Client: My target is Immunity protein 26 from Paenibacillus, possibly just one domain of it: MPKKKIESQMGDIFSIAIDDEKFCYGQIVGMDTIVIYDIVVNEGQSIEDITSSSIMFLVHTTDAYIEDGKWHLLGNAPVSENIEFPQYKTYTLDGYVIINHNSNKLRKENKVEETSLTGKKSYTPNVVEEAVKSKFIRNEETPFTQRFLYTK

My starting design is a 70-residue minibinder: MIFYAQTILAPGFQFIPTYDENDEMVFLKVIKLNGSEKDLKEAFKKLKKKLGKKYEIILGEGVIYVKRKN

The two are predicted to dock like this:
């Protein structure tokens, strides 16, 4: 059973060890929503340098690895106002509702299933780890890593 | 799983599947779209009654987890 997210906060910065020598970094930017920054290093990085990097991935995941310390919490920074978050549709008994990345209702879909939007999906944290290793260590451009690419 | 949960619950809930590295759903999160903690507790009881034989239903804070029993 996953722990509650009360102990993690919006804007929290964390590191992911991706091999014996290298780290990458992410930030909590919404409900069960993280970004992974396009930076990988052998040594520690300042929060300012981390958050100044381009965003590589935007993904929904649980906070289990943050809460159990597998992903190391480093500090906190404001979430950029320039992040373009995706929208999703979700099913209700009388049609779809359009929701944002925080699962807040934006509008009801009046036309049945004609929108190109997809359902909101989440992934276990180990999937995020495999994605960053695939991208940063193995330099792979596969459908697996492409599903998490920010804005593309 | 999503079809059964949606059929059982009235409008006001959203359903977010969580997938593993094999693209297999490991659990479903049921989150109130509208409504109170009372509405979530009632949904939990309804889901447990209707789906509890095949699914492990866990009430968390603000969320219900639905996981297939193996």

Where does it sit?

Consultant: On a site made largely of loops. The binder's first strand runs along target Lys120 to Thr124, pairing backbones with Ser122 and Thr124, while a neighboring loop reaches target Leu93. All structures and outcomes here are computed predictions, not laboratory measurements.

Client: What happens with binder Tyr19 to Phe, Gly60 to Ala and Glu61 to Tyr?

Consultant: The mutant ranks about level, so the start remains the current lead. Phe19 keeps the backbone bonds and the packing against target Lys121 and Tyr123, suggesting the hydroxyl is dispensable. The other two positions have no stable target contact.

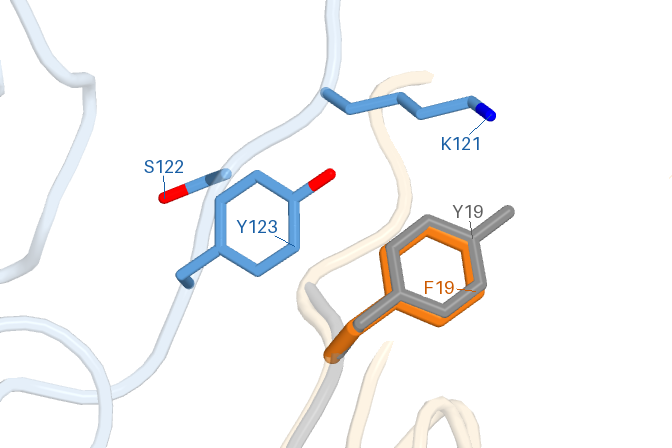
Tyr19 to Phe, with the old side chain gray, the new one orange, and target Lys121, Ser122 and Tyr123 blue. These views use one predicted model apiece and draw its polar contacts as dashes; a bond that most other predictions lack is treated as absent in the text.

Client: And Gln6 to Tyr?

Consultant: Predicted affinity hardly moves, so Gln6 stays. Glutamine grazes target Tyr91, whereas tyrosine rests against Tyr91 and Thr92 and hydrogen-bonds to the Leu93 backbone. Those added contacts bring no evident benefit.

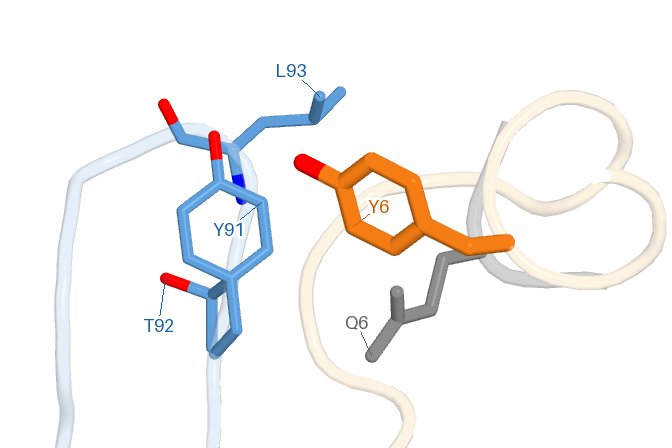
Gln6 to Tyr beside target Tyr91, Thr92 and Leu93.

Client: What about Ala5 to Ile, Gln14 to Glu and Asn34 to Asp?

Consultant: This mutant ranks far higher and becomes the current lead. Residue 14 keeps a hydrogen bond to target Ser103, whose hydroxyl suits a carboxylate, while its packing moves from target Thr90 and Ser103 to Ile99. Residues 5 and 34 make no lasting contact, but no single substitution can be credited.

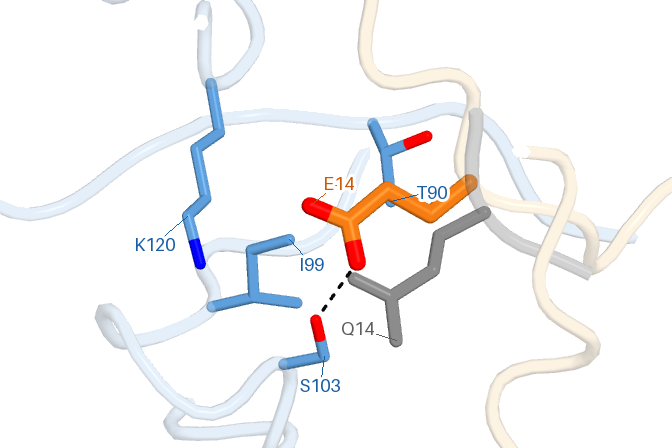
Gln14 to Glu among target Thr90, Ile99, Ser103 and Lys120.

Client: Pro17 to Leu, Thr18 to Asn and Met25 to Pro?

Consultant: It comes out far behind the current lead, with no reliable placement. Pro17 bonds to the backbone of target Ser122, and Thr18 lies against Ser122 to Thr124, so replacing them may disturb the pairing. Met25 makes no steady contact, though proline there could strain the fold.

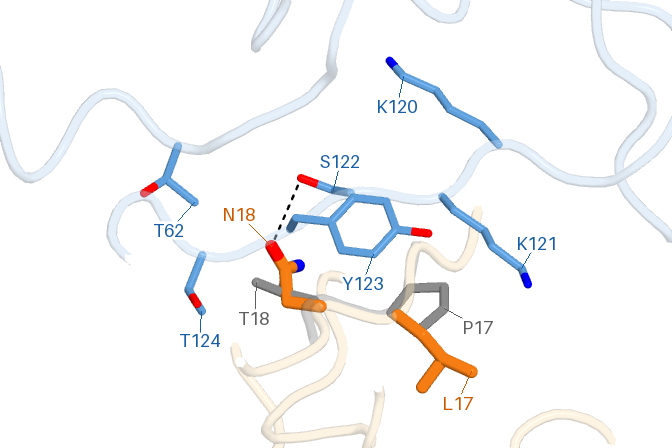
Thr18 to Asn and Pro17 to Leu near target Thr62 and Lys120 to Thr124.

Client: How do Pro11 to Asp, Tyr19 to Ile and Asp20 to Leu fare?

Consultant: Predicted affinity falls sharply, and the binder's position becomes uncertain. In the current lead, Pro11 meets target Thr92 and Leu93, Tyr19 meets Lys121 and Tyr123, and Asp20 skims Thr124 and Val127. A charge beside the target's leucine might be unwelcome, but the cause is unresolved.

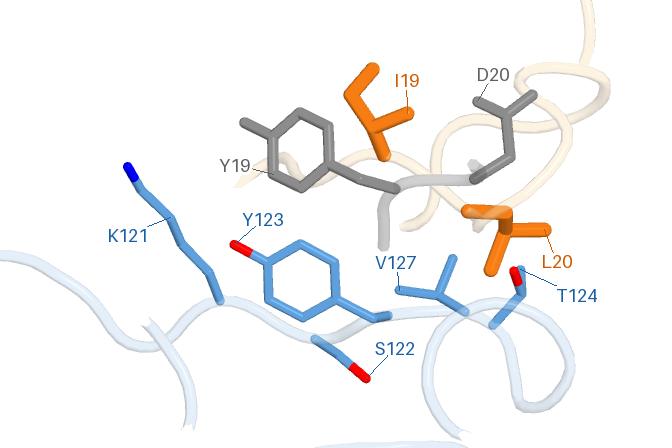
Tyr19 to Ile and Asp20 to Leu, overlaid on the earlier pose, with target Lys121 to Thr124 and Val127.

Client: Gly12 to Asn?

Consultant: It is roughly a tie, and glycine stays. Its backbone hydrogen bond to target Tyr91 gives way to faint contacts with Val97 and Lys105. Binder Leu33 gains packing against that lysine, perhaps compensating.

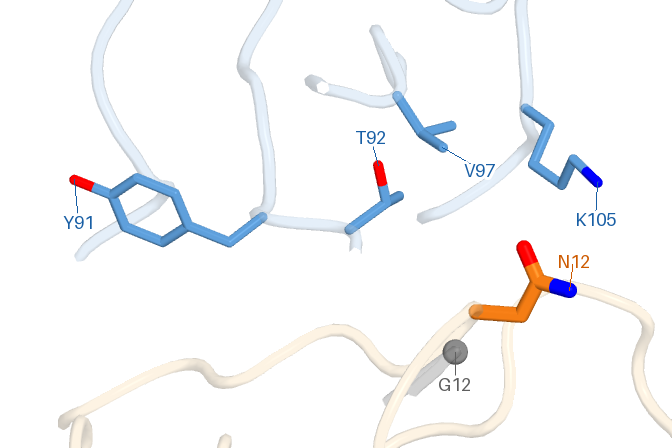
Gly12 to Asn with target Tyr91, Thr92, Val97 and Lys105.

Client: Gly35 to Ala?

Consultant: This mutant is predicted to bind better and takes over as the current lead. Neither residue holds a target contact, but binder Asp34 now settles against target Thr92 and Leu93, and binder Glu14 against target Ser103. Alanine, being less flexible, may steady the loop.

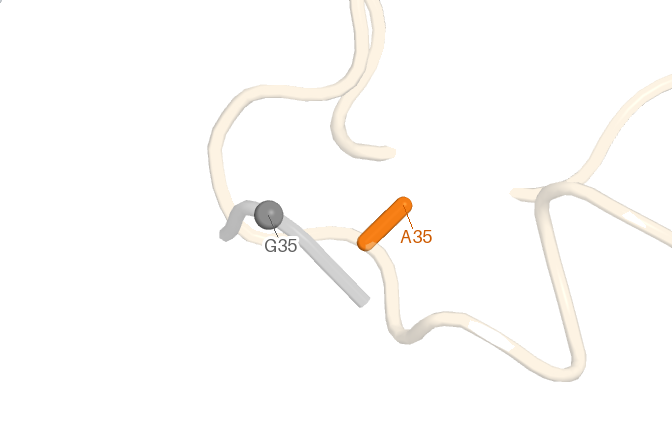
Gly35 to Ala, with the old binder overlaid on the new pose and no target residue close enough to draw.

Client: What of Asp20 to Ser, Glu21 to Ser and Asp34 to Trp?

Consultant: That ranks far lower, without a dependable pose. In the current lead, Asp20 contributes little contact, but Glu21 hydrogen-bonds to target Asn126, and Asp34 bonds to the target's Leu93 backbone and forms a salt bridge with Lys105. Bulky tryptophan probably cannot fill that role, although three acidic groups disappear together.

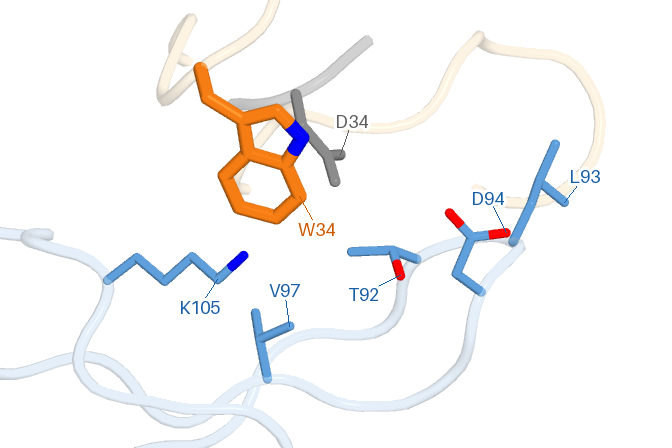
Asp34 to Trp near target Thr92, Leu93, Asp94, Val97 and Lys105.

Client: Phe27 to Glu, Leu33 to Ile and Asp39 to Thr?

Consultant: Predicted affinity rises, making this the current lead. Leu33 only brushes the target, whereas Ile33 nestles against its Thr92 and Ser103. Binder Ile31 also gains packing with target Ser103, and binder Asp34 a hydrogen bond to target Thr92. Isoleucine's branching may fit better, though residues 27 and 39 could help without direct contact.

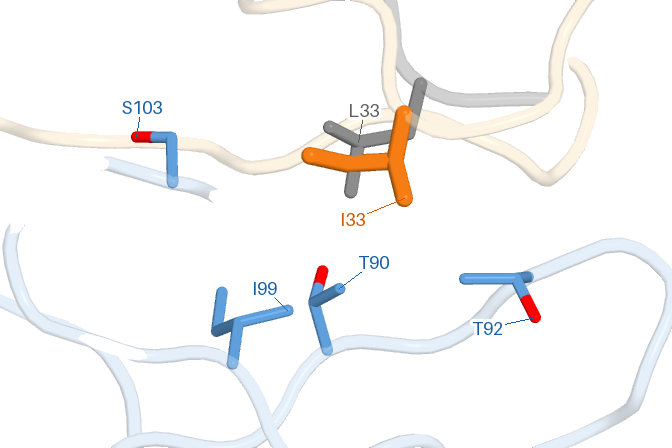
Leu33 to Ile facing target Thr90, Thr92, Ile99 and Ser103.

Client: And Pro17 to Leu alone?

Consultant: It is predicted to bind worse. The backbone bond to target Ser122 survives, but packing against Lys121 goes, and binder Ile33 loses target Ser103. Proline's ring may hold the strand in a suitable shape.

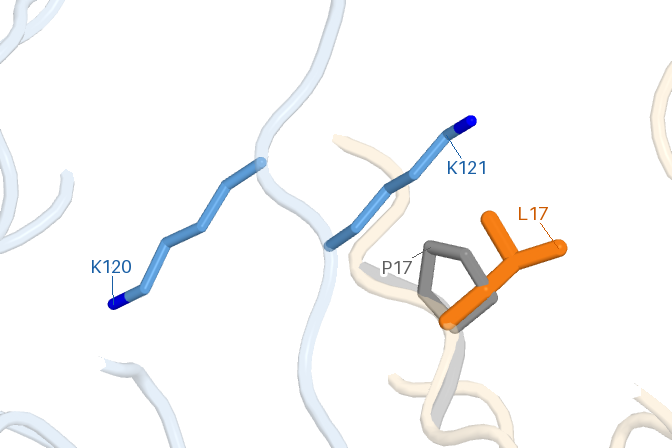
Pro17 to Leu beside target Lys120 and Lys121.

Client: Glu14 to Asp, Asp20 to Tyr and Ile31 to Thr?

Consultant: The mutant comes out far behind and cannot be placed with confidence. Glu14 and Ile31 both engage target Ser103, so a shorter acid and a smaller, polar neighbor might fall short. Tyrosine at the lightly touching position 20 could also contribute.

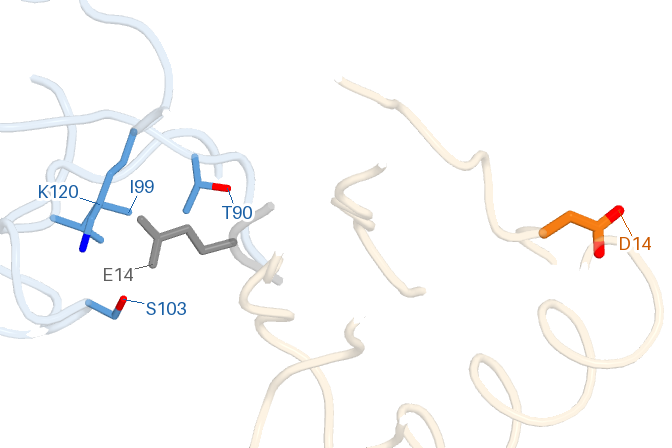
Glu14 to Asp, overlaid on the earlier pose, with target Thr90, Ile99, Ser103 and Lys120.

Client: How about Pro11 to Ala, Glu21 to Gln and Glu27 to Gln?

Consultant: The ranking is essentially unchanged, and the current lead stands. Ala11 still meets target Tyr91 and Thr92, and Gln21 still hydrogen-bonds to target Asn126, a bond that needs no charge. Gln27 picks up only a glancing contact with target Thr62.

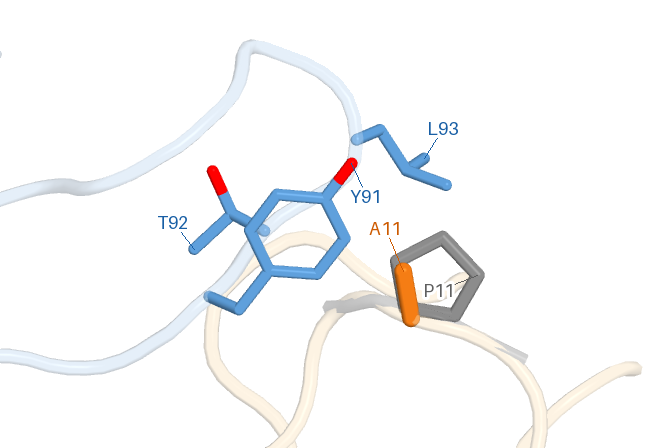
Pro11 to Ala beside target Tyr91, Thr92 and Leu93.

Client: Ile33 to Val?

Consultant: It ranks about the same, so isoleucine stays. Valine, one carbon smaller, keeps target Thr92 but loses Ser103, suggesting this second contact is expendable.

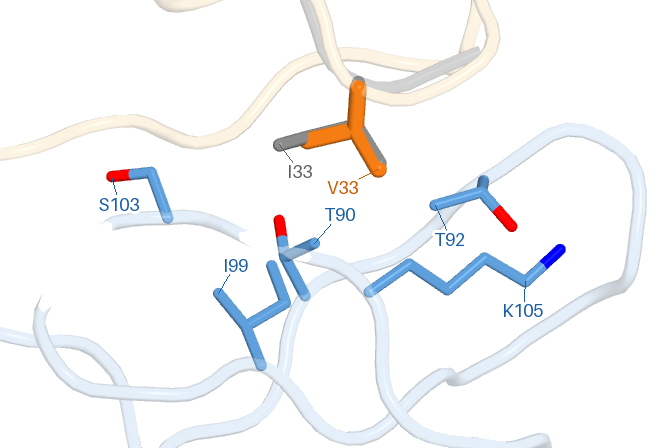
Ile33 to Val among target Thr90, Thr92, Ile99, Ser103 and Lys105.

Client: Pro17 to Gln?

Consultant: Predicted affinity falls steeply, and no trustworthy pose emerges. As with leucine, losing the rigid ring against target Lys121 may unsettle the pairing with Ser122. The contacts do not explain why glutamine costs more.

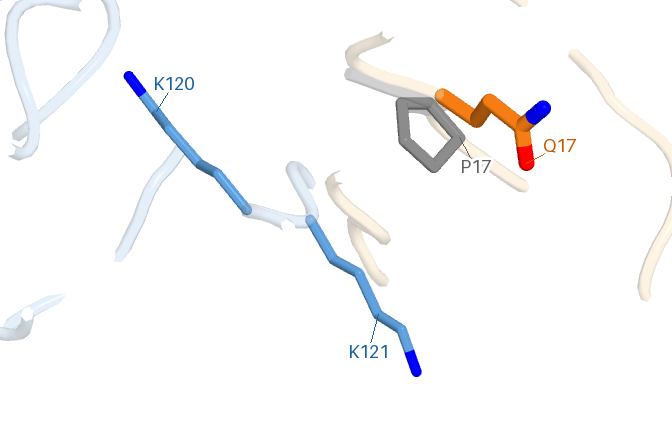
Pro17 to Gln, overlaid on the earlier pose, with target Lys120 and Lys121.

Client: And Tyr19 to Ile by itself?

Consultant: It comes out about even and is not carried forward. Isoleucine preserves both backbone bonds and the packing against target Lys121 and Tyr123, so an aromatic ring seems unnecessary. That points suspicion toward binder Asp11, Leu20 or the combination in the earlier triple mutant.

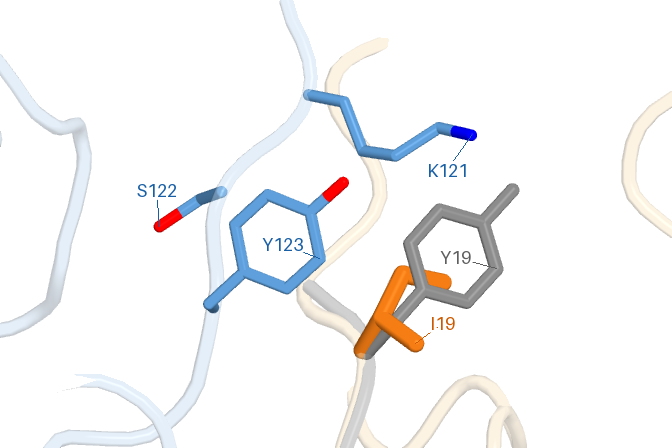
Tyr19 to Ile against target Lys121, Ser122 and Tyr123.

Client: Glu14 to Ile, Phe15 to Tyr and Ile16 to Gln?

Consultant: This ranks far lower, and the binder shifts. Residue 14 loses target Thr90, Ile99 and Ser103, residue 16 loses Lys120, and residue 15 grazes Leu93 instead of Lys120. Binder Pro11 and Gly12 also let go of target Tyr91. Swapping polar and nonpolar character along the strand may spoil its fit.

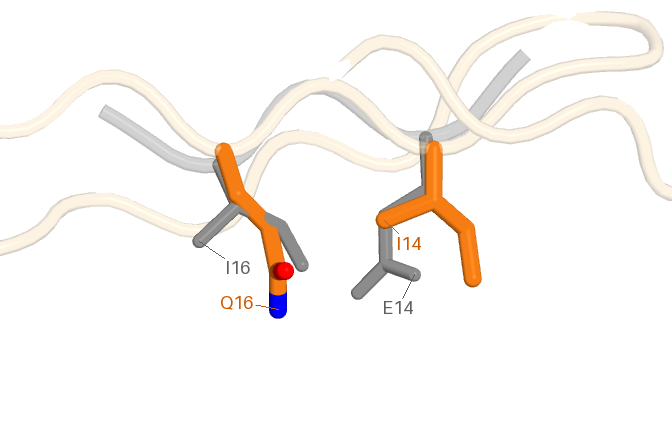
Glu14 to Ile and Ile16 to Gln, with the old binder overlaid on the new pose and no target residue close enough to draw.

Client: Glu14 to Tyr, Thr18 to Phe and Tyr19 to Phe?

Consultant: It is predicted to bind far worse, with no convincing placement. Phe19 is tolerated in an earlier mutant, so the likelier trouble is bulk where Glu14 bonds to target Ser103 or where Thr18 fits against target Ser122 to Thr124.

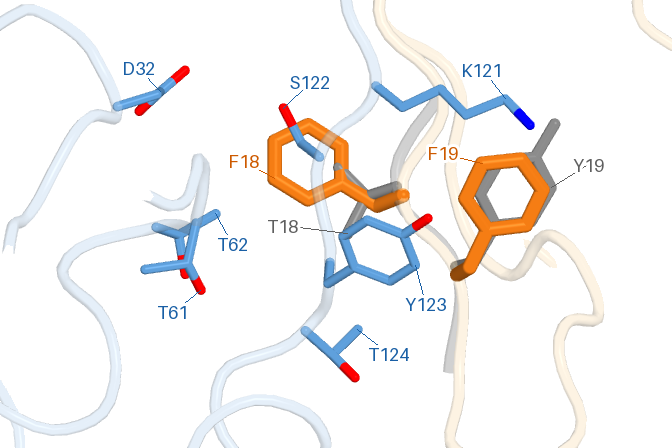
Tyr19 to Phe and Thr18 to Phe near target Asp32, Thr62 and Lys121 to Thr124.

Client: Which design is best overall?

Consultant: The one carrying Ile5, Glu14, Glu27, Ile33, Asp34, Ala35 and Thr39, which ranks far higher than the start and has a confidently predicted interface: MIFYIQTILAPGFEFIPTYDENDEMVELKVIKIDASEKTLKEAFKKLKKKLGKKYEIILGEGVIYVKRKN

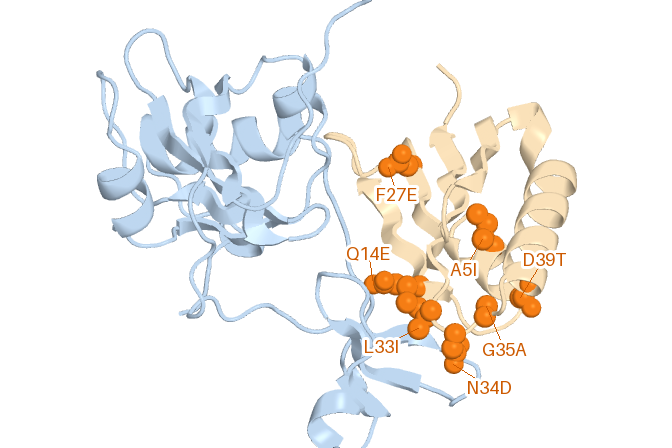
The final complex, with the target pale blue, the binder pale orange and side chains that differ from the start as orange spheres.

Client: So what does this target want from a binder?

Consultant: The predictions favor a strand that pairs its backbone with target Ser122 and Thr124. They prefer proline at binder position 17 and accept Tyr, Phe or Ile at 19. Nonpolar Ile16 and compact Thr18 look worth keeping, though neither is varied alone.

Around target Thr90 to Leu93 and Ser103, they favor a binder with hydrogen-bonding Glu14 and Asp34, branched nonpolar residues at 31 and 33, and alanine over glycine at 35. Of these, only alanine's benefit is isolated. Binder position 11 accepts Pro or Ala, position 21 accepts Glu or Gln, and Lys29 supplies a salt bridge to target Asp32.

The predictions argue against Leu or Gln at 17 and, less certainly, against shortening residue 14, making it nonpolar, or putting large aromatics at 14, 18 or 34.